# Side-chain replacements in a nanobody against an ArsR family regulator

The target is a bacterial ArsR family transcriptional regulator.

Target sequence: MNDQCCQIFHALGDKTRLKILELLKEKEICVTDICTHFDMTQPSISHHLDILKRAGLVSSEKRGREVYYTFKKDILVECCGKQFSVFDLALKPK

Starting nanobody, numbered sequentially: QVQLQESGGGLVQPGGSLRLSCAASGTDKIVIIMGWYRQAPGKERELVASIIAGLLSKYAESVEGRFTISRDNVKNTLYLQMNSLKPEDTAMYYCRDEMSGSWGQGTQVTVSS

Modelled complex:
């Protein structure tokens, strides 16, 4: 397992981060809107987003005063396809 | 040391539906990669569907459009919704933790008129 895949699986080992990715599954969302789905402070949510970004699972783009996040699904599919033969075909989002 | 227990199998008529469950226990960690497999008598066990993190899923061609894999990350429970069932879907169904290689004991699905 390469360093990128190892970081990915570590990042996926948290229920808050999984819910963040679920929110991003269909559309990009700004950090302010992501925070509305949690009973947590924005710095706490931003910490989770940084972990996801360092793992390559999300990317961010500043648009005015907001930072928008996008789920990088292809990175997860590529990692799993390399590590587990059961995923060597393309995966579909639910 | 994860332990997997399938449930929800049974006898159903062609065209019917069943929902299988797989409860994961013996760990407080998230079981990130899981799959459903099936084995008919005299055949090899085959992958039916797999899911990453409750987010991304893959299906065998023979079940695509009819079966849906899903996961409740809070309950650490894997599901397989089986619709439009056919006699050829008759098999023992197993869930698997793909990272540890652990298997459940299986639940029987029988599709017969």
């Amino acid at each position: 397992m390469n360093d990128q895949c190892c970081q990915i699986f570590h990042a996926l080992g948290d229920k808050t981060r999984l819910k963040i990715l679920e929110l991003l599954k269909e559309k990009e969302i700004c950090v302010t809107d992501i925070c509305t789905h949690f009973d947590m402070t924005q710095p706490s949510i931003s910490h989770h987003l940084d972990i996801l970004k360092r793992a390559g699972l999300v990317s961010s783009e500043k648009r005015g005063r907001e930072v928008y996040y996008t789920f990088k699904k292809d990175i997860l599919v590529e990692c799993c396809g390399k590590q587990f033969s059961v995923f060597d075909l393309a995966l579909k989002p639910k | 040391q994860v332990q997997l227990q399938e449930s929800g199998g049974g006898l159903v008529q062609p065209g019917g539906s069943l929902r299988l469950s797989c409860a994961a226990s013996g760990t407080d960690k998230i079981v990130i990669i899981m799959g459903w497999y099936r084995q008919a008598p005299g055949k090899e066990r085959e992958l039916v569907a797999s899911i990453i993190a409750g987010l991304l899923s893959k299906y065998a061609e023979s079940v695509e459009g009819r079966f849906t894999i899903s996961r409740d990350n809070v309950k650490n429970t894997l599901y397989l919704q089986m619709n439009s069932l056919k006699p050829e879907d008759t098999a023992m169904y197993y869930c698997r933790d793909e990272m540890s290689g652990s298997w459940g004991q299986g639940t029987q699905v029988t599709v017969s008129s």

All structures and binding effects described here come from computed models of the complex, not from measurements.

## 1. A53Q

Status of A53Q: predicted affinity is greatly diminished versus the starting design, which remains the template. Ala53 in CDR2 rests against target Leu12, whereas the glutamine candidate cannot be placed reliably on the target. A longer, polar side chain may fit poorly against this nonpolar patch.

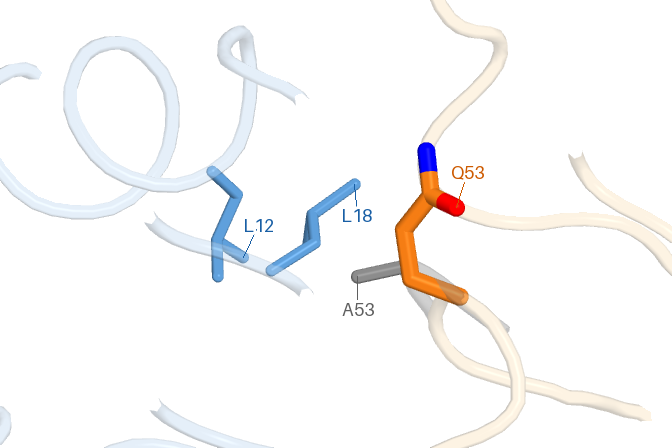
A53Q beside target Leu12 and Leu18, with the old side chain gray, the new one orange and target residues blue. The close-ups each come from a single predicted structure, whose polar contacts are dashed; some don't hold up in repeat predictions, and the text doesn't count them.

## 2. I32L and S57I

The binder is changed by I32L and S57I, and predicted binding is impaired. In CDR1, Leu32 keeps the contacts with target Phe9 and Leu12, while CDR2 position 57 makes no lasting contact before or after. Binder Leu56 gains target Val77, but Ile52, Ala53 and Glu98 lose target Phe87, Leu12 and Val86, respectively. Either replacement could be responsible.

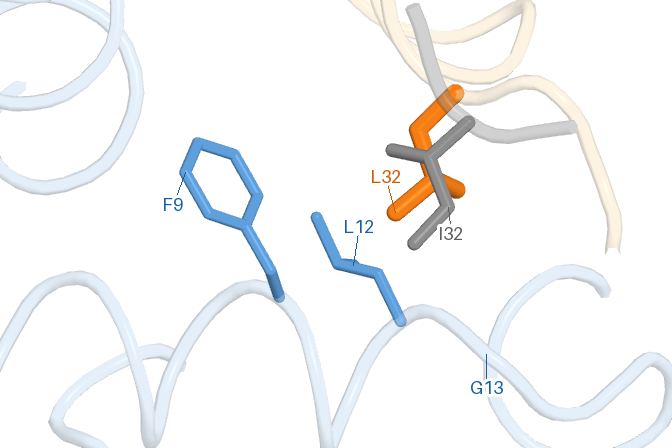
I32L with target Phe9, Leu12 and Gly13.

## 3. I51R and L55E

The modelled interface with I51R and L55E is far worse than the template's, and no dependable binding arrangement emerges. In the template's CDR2, Ile51 only grazes target Phe87, while Leu55 lies against target Leu21, Glu22 and Phe71. A carboxylate among these nonpolar and acidic neighbours is plausibly costly, although the arginine may also contribute.

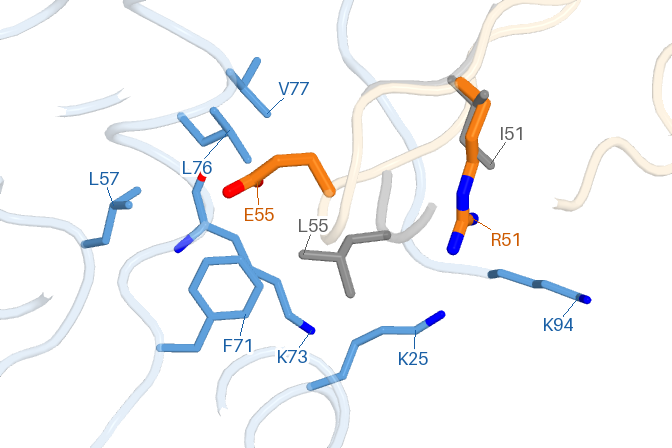
L55E and I51R laid onto the template's pose, with target residues including Lys25, Phe71 and Leu76.

## 4. I51V

The I51V candidate's predicted affinity stays about level with the template's, and the replacement is not kept. The marginal contact with target Phe87 disappears, as does that between binder Ala53 and target Leu12. Neither appears essential.

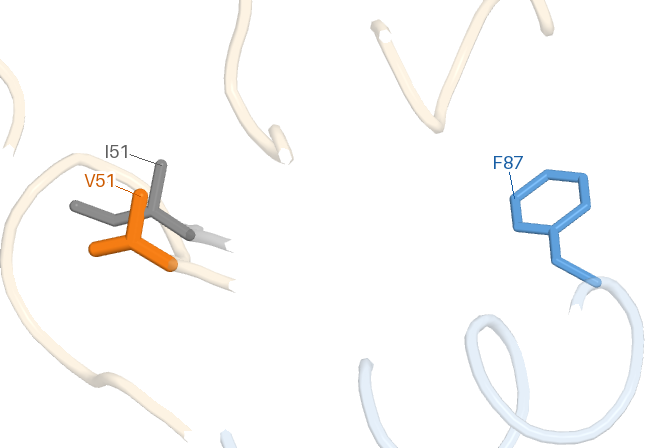
I51V with target Phe87.

## 5. I30L and I33A

Status of I30L with I33A: computed affinity is diminished. In CDR1, Ile30 spans target Gly13, Asp14, Lys15 and Leu18, but leucine retains only Leu18. Ala33 gives up isoleucine's packing against target Phe9 and Phe84 and merely brushes Phe87. Both altered branching and lost nonpolar bulk may loosen the fit.

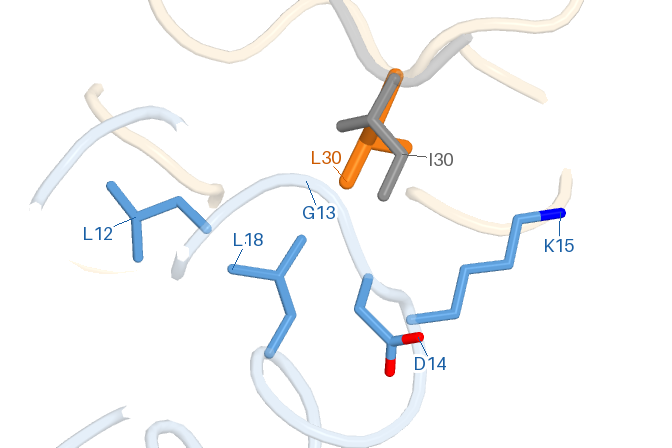
I30L with target Leu12 through Lys15 and Leu18.

## 6. S50W

The binder is changed by S50W, with essentially no net effect on predicted binding. In CDR2, tryptophan adds target Val86 to serine's contact with Phe87, but the binder shifts and its Ala53 leaves target Leu12. Gain and loss may cancel, and the template keeps Ser50.

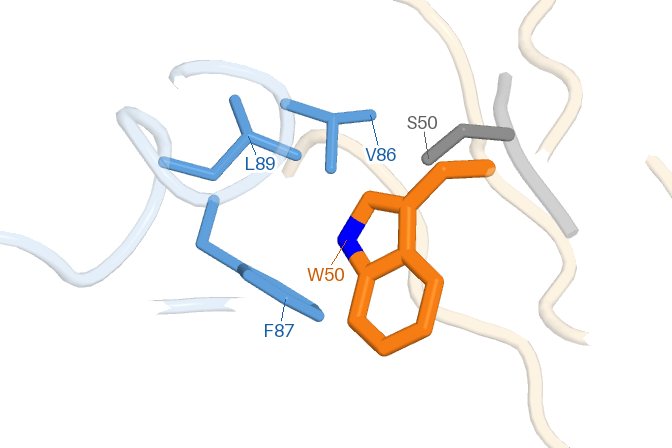
S50W with target Val86, Phe87 and Leu89.

## 7. S50T and L55Y

With S50T and L55Y, the computed interface is much worse than the template's. Binder Ser50 originally meets target Phe87, and Leu55 meets target Leu21, Glu22 and Phe71. The candidate's placement is too uncertain to assign new contacts. Since position 50 tolerates tryptophan, the bulky tyrosine at 55 is the likelier cause.

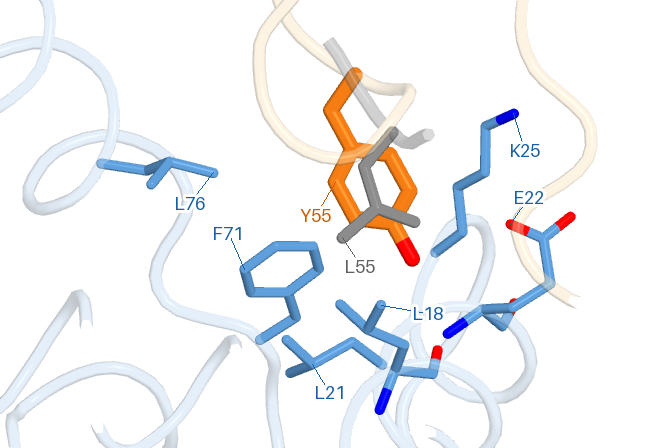
L55Y with target residues including Leu21, Glu22 and Phe71.

## 8. G54R

The G54R candidate's predicted affinity rises above the template's. Gly54 in CDR2 has no stable partner, whereas arginine lies against target Glu22, forms a salt bridge with it and makes a backbone hydrogen bond to target Lys25. Binder Leu55 also reaches Lys25. These gains apparently outweigh the contacts lost by binder Ile32 and Ala53 with target Phe9 and Leu12, respectively. This candidate becomes the template.

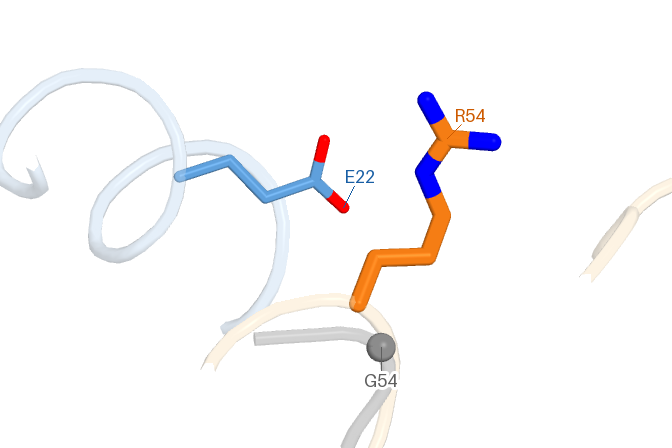
G54R with target Glu22.

## 9. I52V and K58Y

Status of I52V with K58Y: expected affinity is improved, and both CDR2 replacements are carried forward. Val52 keeps target Leu76 and Cys80 but releases Phe87. Tyr58 loses lysine's hydrogen bond to the target Phe87 backbone, yet extends its packing from Phe87 and Leu91 to Lys92 and Pro93. Binder Leu55 and Leu56 gain target Leu76 and Val77, respectively. A broad aromatic ring plausibly suits the target's terminal loop, though its effect is not isolated here.

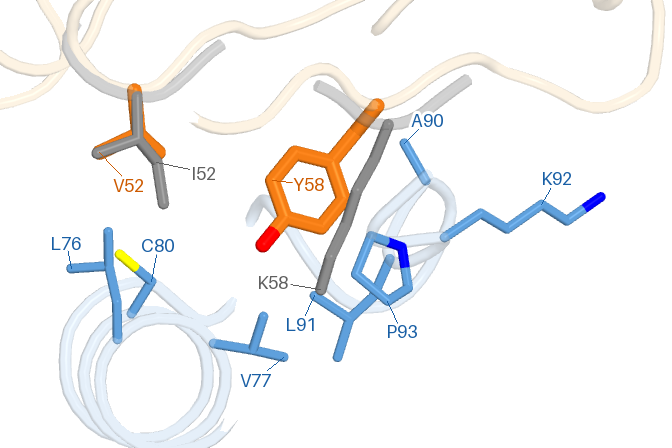
K58Y and I52V with target residues including Leu76, Cys80, Leu91 and Pro93.

## 10. A53Y and R54Y

The binder is changed by A53Y and R54Y. What follows for predicted binding is severe impairment. Position 53 still touches target Leu18, and Tyr54 preserves the packing against target Glu22 and the backbone bond to Lys25, but cannot form the salt bridge. Binder Ile30 loses target Gly13 and Asp14, and Val52 loses target Leu76. Crowding and lost charge pairing may both contribute.

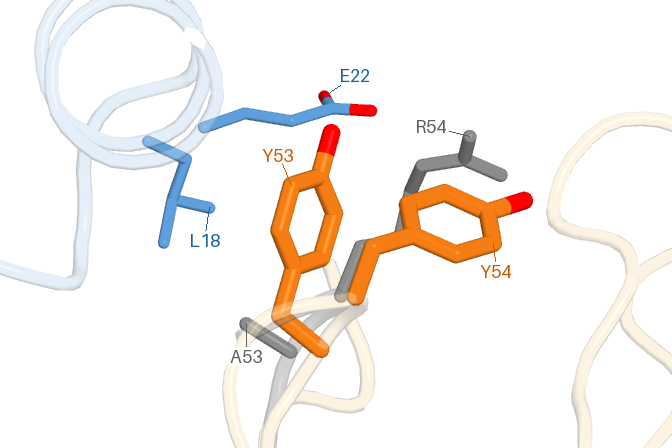
R54Y and A53Y with target Leu18 and Glu22.

## 11. V31I and I33V

The predicted interface with V31I and I33V is better than the template's, and both CDR1 replacements are kept. Neither residue at position 31 engages the target consistently. Val33 retains target Phe84 and Phe87 but loses Phe9, while binder Met99 leaves Phe84. These contacts do not explain the improvement.

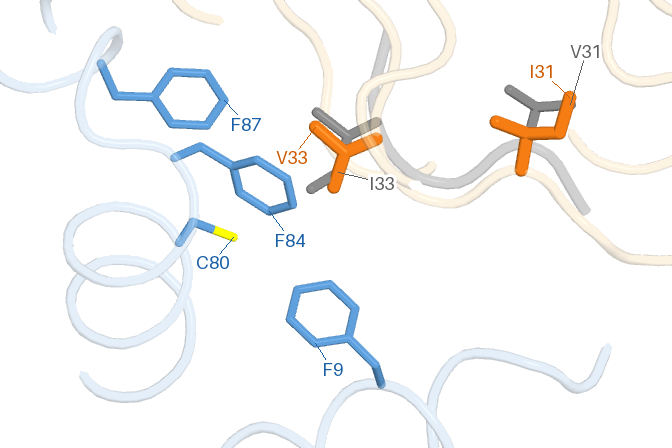
I33V and V31I with target Phe9, Cys80, Phe84 and Phe87.

## 12. R54S and Y58K

With R54S and Y58K, modelled affinity sinks below the template's. Ser54 hydrogen-bonds to target Glu22 and keeps the backbone bond to Lys25. Lys58 holds only target Phe87, abandoning Leu91, Lys92 and Pro93. New packing elsewhere, including binder Val52 against Phe87, seems not to offset the reduced loop coverage, although losing arginine may also matter.

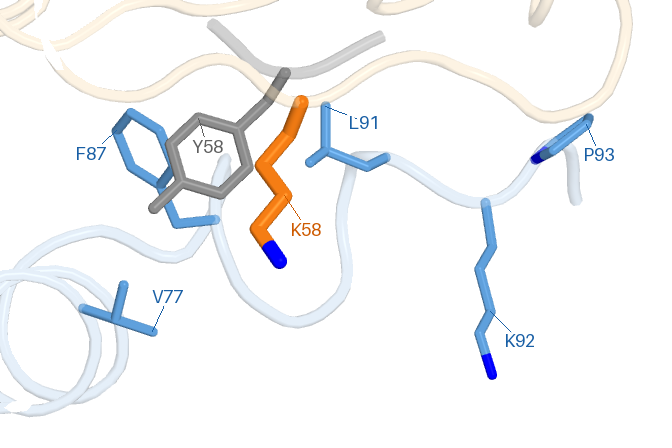
Y58K with target Val77, Phe87, Leu91, Lys92 and Pro93.

## 13. L55F

Status of L55F: predicted affinity is sharply diminished. Phe55 keeps target Leu21, Glu22, Phe71 and Leu76 and exchanges Lys25 for Leu18. Beside it, binder Arg54 loses its backbone bond to Lys25, and Leu56 loses target Lys73. The site appears to select for leucine's size and shape, with a rigid ring disturbing the neighbours despite being nonpolar.

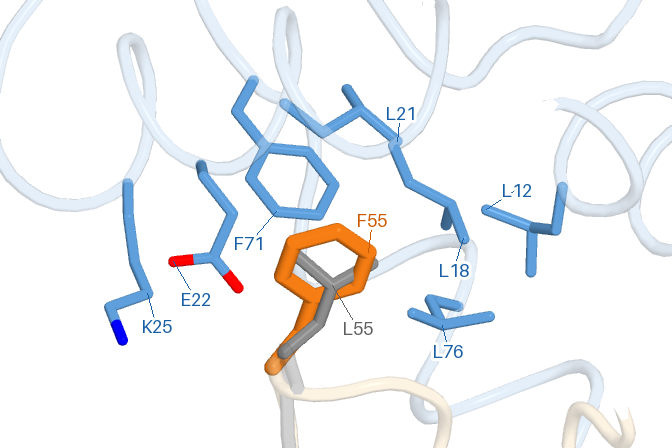
L55F with target residues including Leu18, Leu21, Lys25 and Phe71.

## 14. Y58K and M99I

The binder is changed by Y58K and M99I, and impaired binding is expected. Lys58 keeps target Phe87 and hydrogen-bonds to the Ala90 backbone, but again loses Leu91 through Pro93. Framework Leu47 also loses target Leu91. In CDR3, position 99 switches from target Phe9 to Phe84. A second decline involving Y58K supports a role for tyrosine, though both candidates carry another replacement.

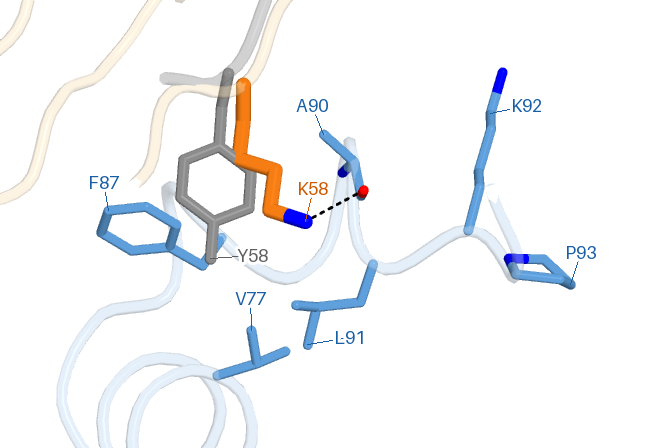
Y58K with target Val77, Phe87 and Ala90 through Pro93.

## 15. V33M and A53L

The modelled interface with V33M and A53L is far poorer than the template's. Met33 keeps target Phe84 but trades Phe87 for Val86, and Leu53 adds target Leu12 to Leu18. Binder Ile30, Ile32 and Leu55 lose target Lys15, Leu12 and Lys25, respectively. The larger side chains may make their contacts at their neighbours' expense.

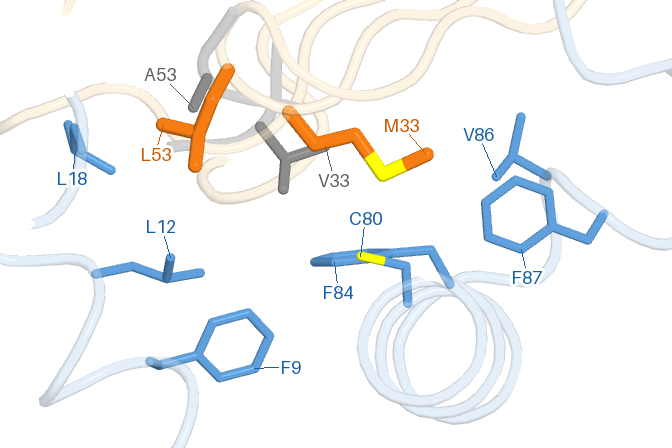
V33M and A53L with target residues including Leu12, Leu18, Phe84 and Val86.

## 16. V33T and E98Q

With V33T and E98Q, predicted affinity falls below the template's. Thr33 keeps target Phe84 but loses Phe87. In CDR3, Glu98 rests against Phe84, whereas glutamine only skims target Phe84 and Asp88. Binder Tyr58 gains target Cys80. A hydroxyl at 33 may suit the aromatic patch less well than valine's methyl group, but the replacements are not separated.

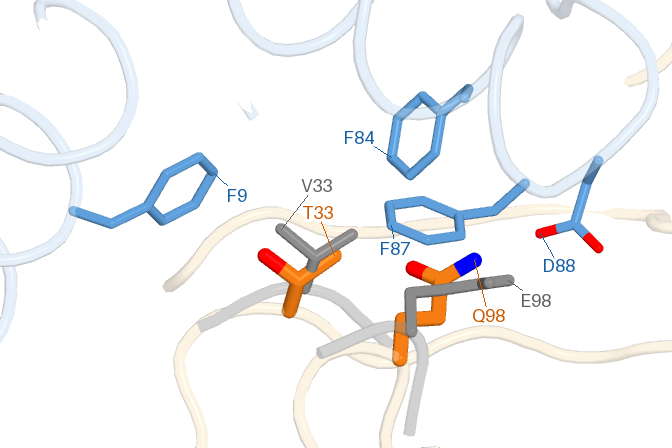
V33T and E98Q with target Phe9, Phe84, Phe87 and Asp88.

## Final design and target preferences

Candidate 11 is the best overall, carrying V31I, I33V, I52V, G54R and K58Y. Its interface is modelled with confidence, and its predicted binding is far better than the starting design's.

Final sequence: QVQLQESGGGLVQPGGSLRLSCAASGTDKIIIVMGWYRQAPGKERELVASIVARLLSYYAESVEGRFTISRDNVKNTLYLQMNSLKPEDTAMYYCRDEMSGSWGQGTQVTVSS

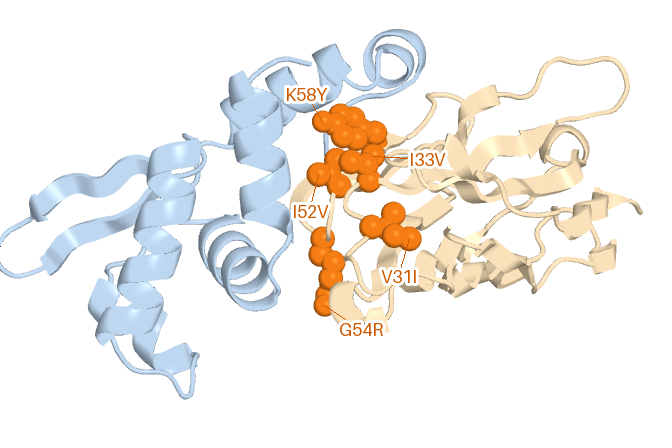
The final complex, with the target pale blue, the binder pale orange and side chains that differ from the start as orange spheres.

The predictions favor compact aliphatic side chains against the target's largely nonpolar surface. In CDR1, Ile30 covers target Gly13 through Lys15 and Leu18, Ile32 meets target Phe9 and Leu12, and Val33 meets target Phe84 and Phe87. In CDR2, Val52, Leu55 and Leu56 gather around target Leu76, with Leu55 also reaching target Leu21 and Phe71. Around this core, the models prefer a small alanine at 53, arginine at 54 beside target Glu22, and tyrosine at 58 along target Leu91 through Pro93. Binder positions 50 and 51 tolerate tryptophan and valine, respectively, without clear benefit.

The predictions argue most strongly against enlarging binder Ala53 or placing a ring at 55. On evidence from paired replacements only, they also disfavor an acid at 55, lysine at 58, leucine at 30 or 32, and alanine, methionine or threonine at 33.